Side-chain changes in a minibinder against a Tagetes erecta protein

The target was the reverse transcriptase zinc-binding domain-containing protein from Tagetes erecta.

Target sequence: MTNVVLNIHLSEMEDQWSWSGNGANEFSSNSVKKLIENNNPAFVNGEVAWEKTLPIKVNFFCWRALINRLPTREAISRRGIIIETQACPICNSHPETVEHLLLNCPGTNMIWTSLSQWCNIPSFHVDSIRGLLDHSNNINTTTSARKKIKLIFITAMWVIWKARNDTVFNNKLWNINRLVDDVKTWSSLWINNREKNGDSMWNSWSTYMSS

Starting minibinder sequence: NREKKRELAKKEIKEVIERYKNGEINPEEAMEELLDAVELFMMFGGDDDSEEYQKALQVMLQIAKGQ

All structures and outcomes here were computed, and none was measured in an experiment.

The first design changed the binder by E12→M/E39→Y and ranked worse than the start. Position 12 had no stable target contact in either form. E39, on helix 2, had formed salt bridges with target R69 and R79. Tyrosine lay against both arginines and hydrogen-bonded to R79, but probably could not make up for the missing negative charge.

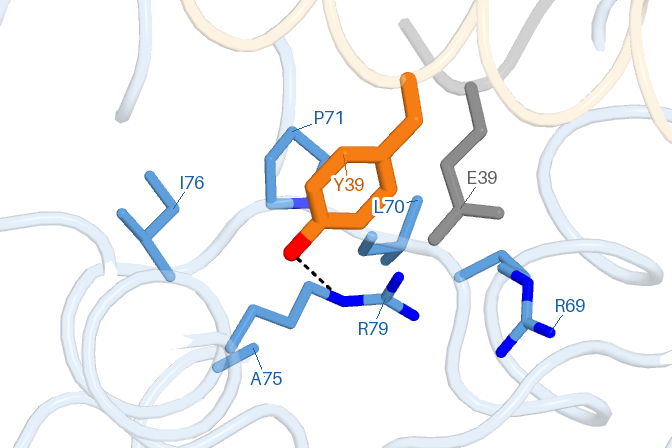
E39→Y, with the old side chain in gray, the new one in orange, and target residues including R69, P71 and R79 in blue. Only one of the repeated predictions is pictured each time, with dashes for its possible hydrogen bonds; only those that persist from model to model count as bonds in the text.

E32→N, also on helix 2, was predicted to be tolerated, ranking about level with the start. A salt bridge to target R69 gave way to a glancing contact with target N25, suggesting that this bridge was dispensable. The starting sequence remained the template, the design on which further changes were made.

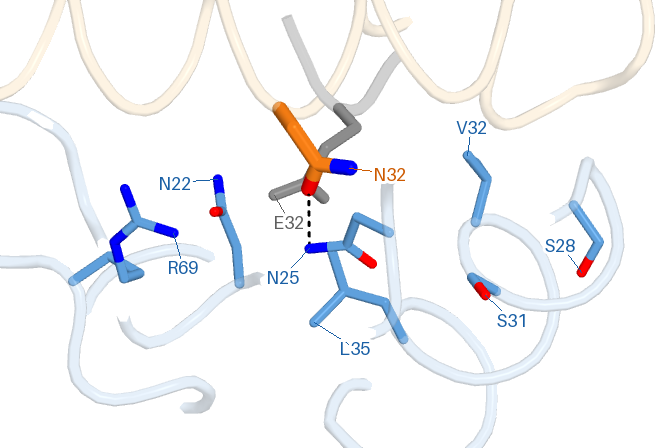
E32→N near target N25 and R69.

With E28→L/F44→A, computed binding went down sharply. Binder E28 had only grazed target V32, and binder F44 target F169. The new design could not be placed reliably on the target, and those light contacts do not explain so large a loss.

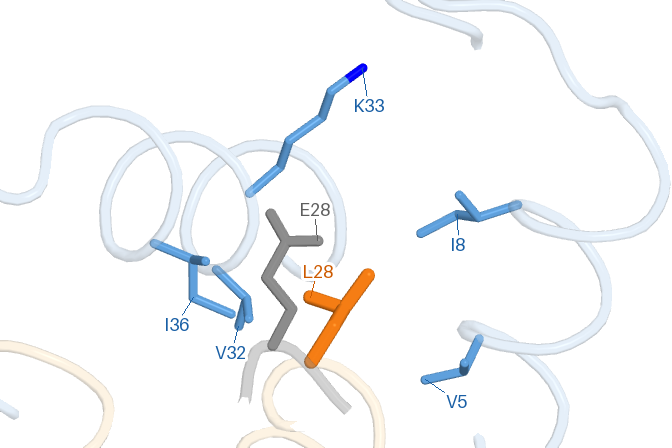
E28→L near target V32, K33 and I36.

M31→F brought a predicted gain. On helix 2, methionine had rested against target L35 and W63, whereas phenylalanine met target F43 and W63, plausibly a better fit between aromatic rings. The binder shifted and its E32 lost the bridge to target R69, another sign that this pairing mattered little. This design became the template.

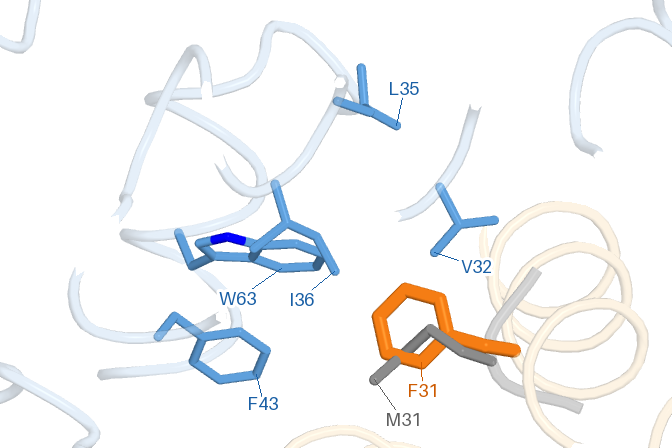
M31→F among target L35, F43 and W63.

Adding E32→Y/K65→L to the new template ranked far worse. Binder E32 now only brushed target S29, while tyrosine lay against target F27, V32 and L35. On helix 3, position 65 lost a faint contact with target G46. The binder moved, perhaps to accommodate the ring, but either change could have been responsible.

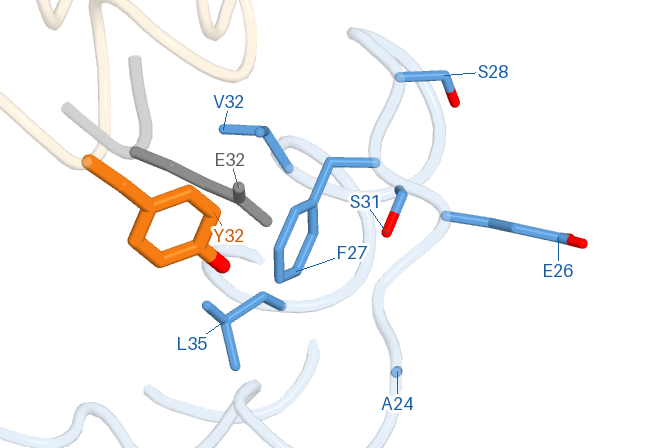
E32→Y beside target F27, V32 and L35.

L61→A was predicted to be very damaging. This helix 3 leucine had leaned on target W50, while alanine made no lasting contact and the binder shifted. The likely reason is that a methyl group is too short to cover the tryptophan's hydrophobic surface.

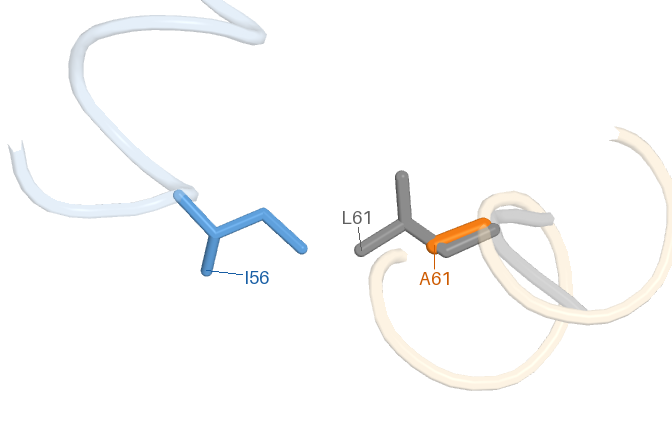
L61→A near target I56, with the old binder overlaid on the new pose.

Y53→L, on the same helix, sent computed binding steeply down. Tyrosine had sat against target F60 and hydrogen-bonded to target R64. With leucine, no dependable binding arrangement emerged. Leucine has neither the ring nor the hydroxyl, so this design alone could not show which was missed.

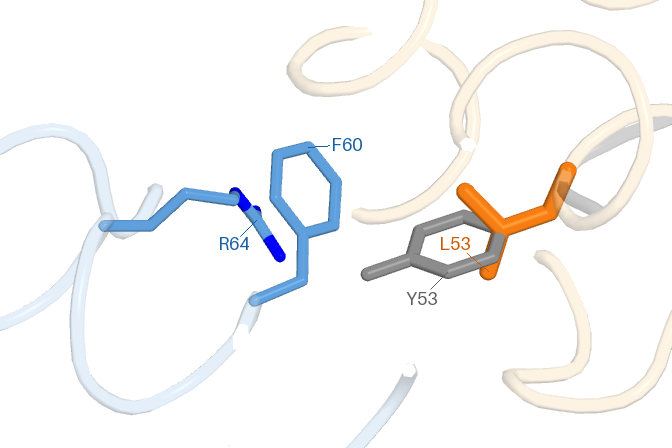
Y53→L overlaid on the template's pose, beside target F60 and R64.

The pair E39→L/D49→E produced a large predicted loss. In the template, E39 bridged to target R69 and R79, and the binder's loop residue D49 to target K57. One change removed a charge and the other lengthened a charged side chain. The binder's placement became uncertain, and the two effects could not be separated.

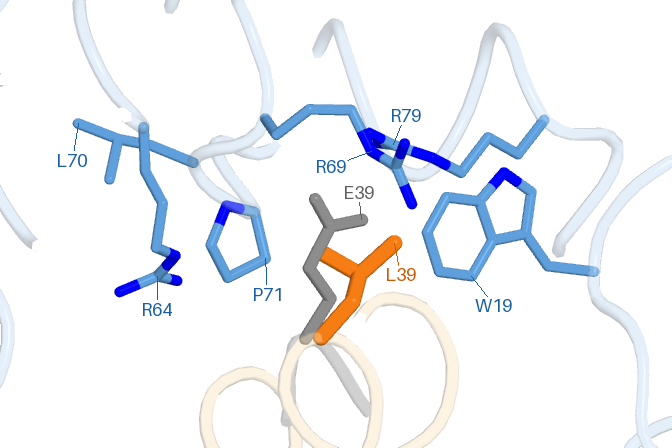
E39→L overlaid on the template's pose, near target R69, P71 and R79.

E39→Q on its own ranked far worse. Glutamine is about the size of glutamate but neutral, and a hydrogen bond to target R69 replaced the salt bridges to R69 and R79. In the shifted complex, binder D49 gained a bridge to target K162, which did not compensate. The arginines appear to favor a true negative charge over a merely polar partner.

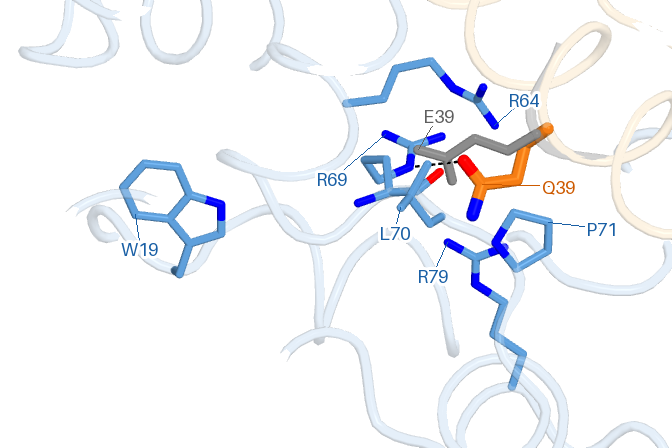
E39→Q beside target R69 and R79.

For K5→R/E39→Q, computed binding went down. Here glutamine hydrogen-bonded to both target R69 and R79, and binder M42 settled against target P71. On helix 1, K5 had skimmed target L10 and M13, while arginine found no regular partner. The loss was milder than with E39→Q alone, so K5→R may have helped indirectly, through the binder's position.

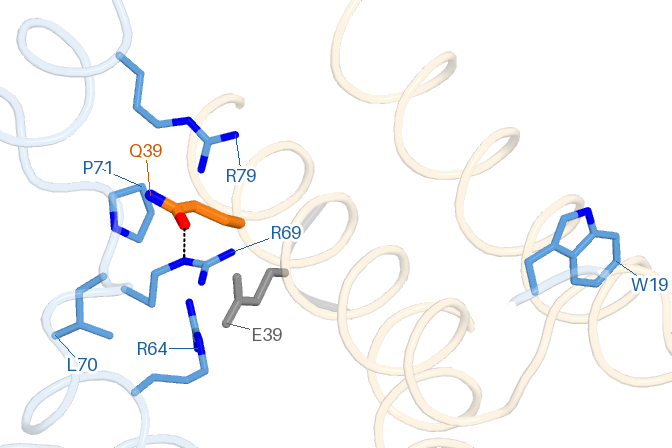
E39→Q in the K5→R/E39→Q design, with target R69, P71 and R79.

K5→Q left computed binding essentially unchanged. The faint contacts with target L10 and M13 disappeared, and a shift brought binder L61 and A64 against target W17. The lysine seems to have contributed little, and the change was not carried forward.

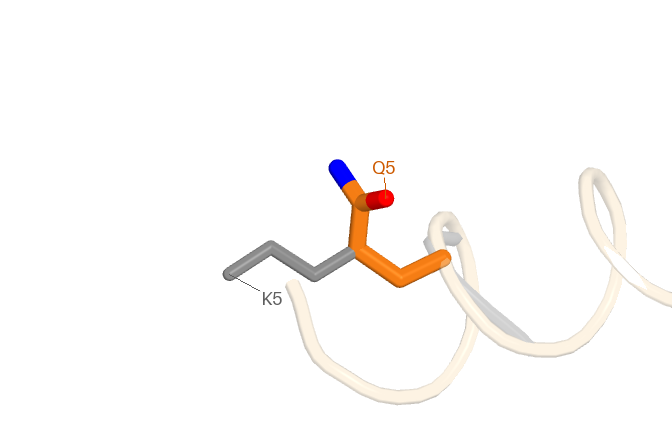
K5→Q, with the old binder overlaid on the new pose and no target residue near enough to draw.

M43→F/D48→V was predicted to be damaging. Binder M43 had nestled among target P71, I76 and I81, and phenylalanine exchanged I81 for target R73 and I83. In the binder's loop, valine still touched target W158 but lacked aspartate's hydrogen bond to it and salt bridge to target K162. Binder D47 also lost K162, and binder F31 left target F43. Those losses may have outweighed new packing by binder E39 and M42, though neither change was tested alone.

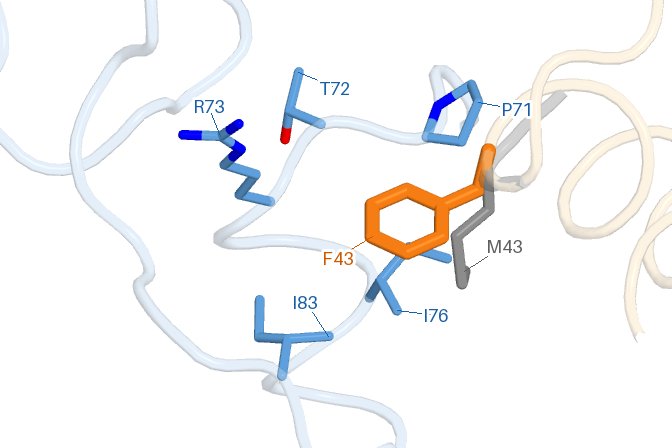
M43→F near target P71, R73, I76 and I83, with the old binder overlaid on the new pose.

A large predicted loss followed K5→V/L40→W. Valine had no consistent target contact. On helix 2, tryptophan kept leucine's contact with target W17 and also reached target I81. Its bulk may have pushed the binder out of place, though the contacts alone do not account for the drop.

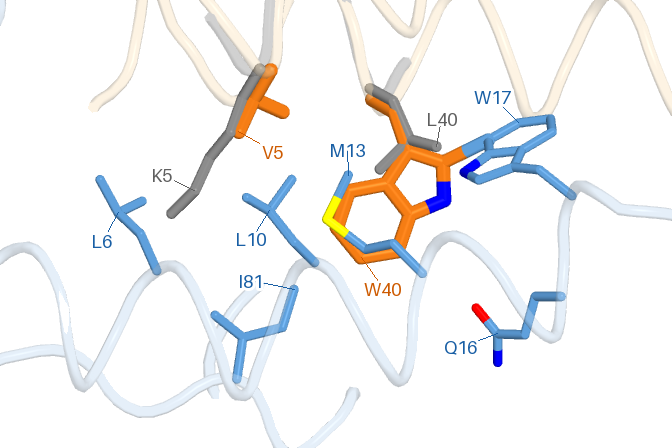
L40→W and K5→V with target L10, M13, W17 and I81.

L35→W/Y53→S ranked far worse. Binder L35 had fitted against target W63 and R69, and binder Y53 against target F60 and R64. The design gave no trustworthy complex. Crowding at position 35, loss of the ring at 53, or both could have been the cause.

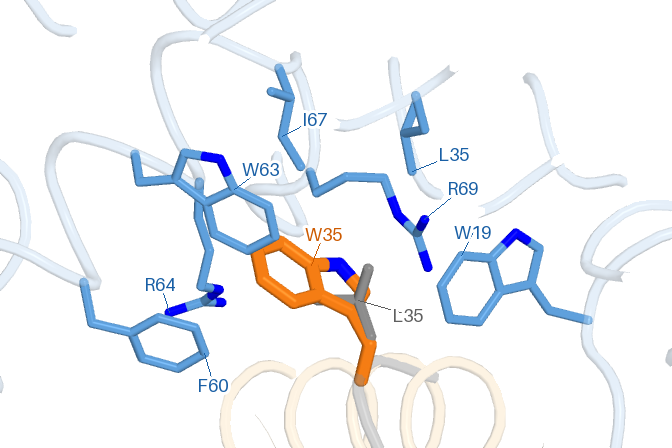
L35→W overlaid on the template's pose, among target F60, W63, R64 and R69.

With A37→I, computed binding went far down. Neither side chain held a contact with the target, yet the binder moved and its F31 parted from target F43. Direct contacts do not explain this, but a larger, branched residue may have disturbed how helix 2 sat within the binder.

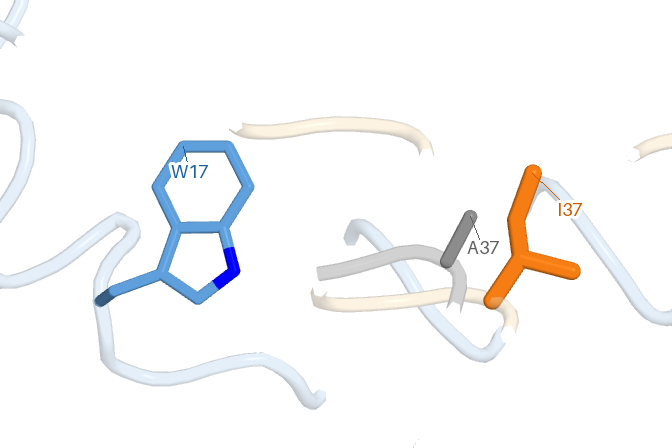
A37→I with target W17.

Y53→F/K55→M was predicted to be advantageous. Phenylalanine gave up the hydrogen bond to target R64 and instead lay against both R64 and target F60. Position 55 had no persistent target contact before or after. Together with the leucine result, this suggests that the ring at 53 mattered more than the hydroxyl, although the gain cannot be assigned to either change alone. Both were kept.

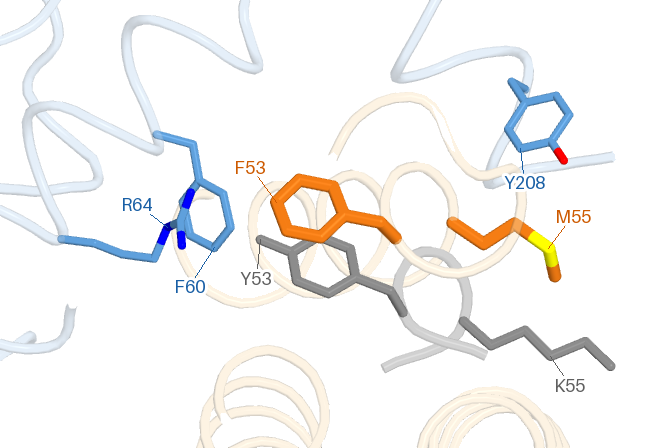
Y53→F and K55→M with target F60, R64 and Y208.

That design, carrying M31→F/Y53→F/K55→M, was the best overall. It ranked far better than the start, and its interface was predicted with confidence.

Final sequence: NREKKRELAKKEIKEVIERYKNGEINPEEAFEELLDAVELFMMFGGDDDSEEFQMALQVMLQIAKGQ

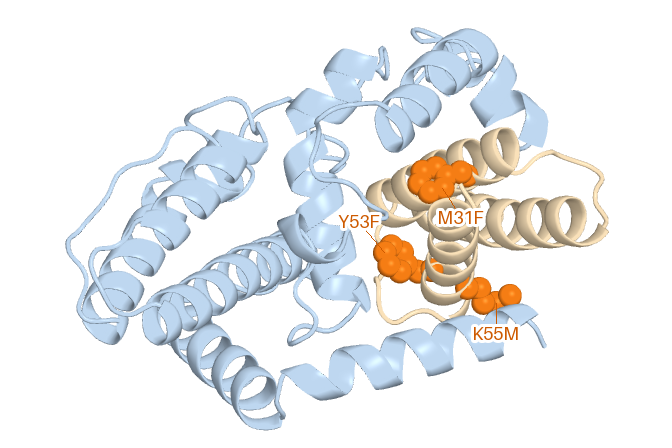
The final complex, with the target in pale blue, the binder in pale orange, and M31→F/Y53→F/K55→M as orange spheres.

Against this target, the predictions favor a hydrophobic face on binder helices 2 and 3. They prefer phenylalanine at 31 against target F43 and W63, an aromatic ring at 53 against target F60 and R64, and leucine over alanine at 61, against target F43, W50 and I56. Binder L35, M43, L57 and M60 complete that face, though none was changed in isolation.

They also favor acidic side chains opposite the target's basic ones. The clearest case is glutamate at 39, paired with target R69 and R79. The binder's loop aspartates, D47 and D48 facing target K162 and D49 facing target K57, look worth keeping on weaker evidence. The changes to avoid, by these predictions, are neutralizing position 39, removing the ring at 53, shortening 61 and putting isoleucine at 37. Extra bulk also calls for caution, since every design with a new aromatic residue at binder position 32, 35, 39, 40 or 43 ranked worse, although each carried a second change.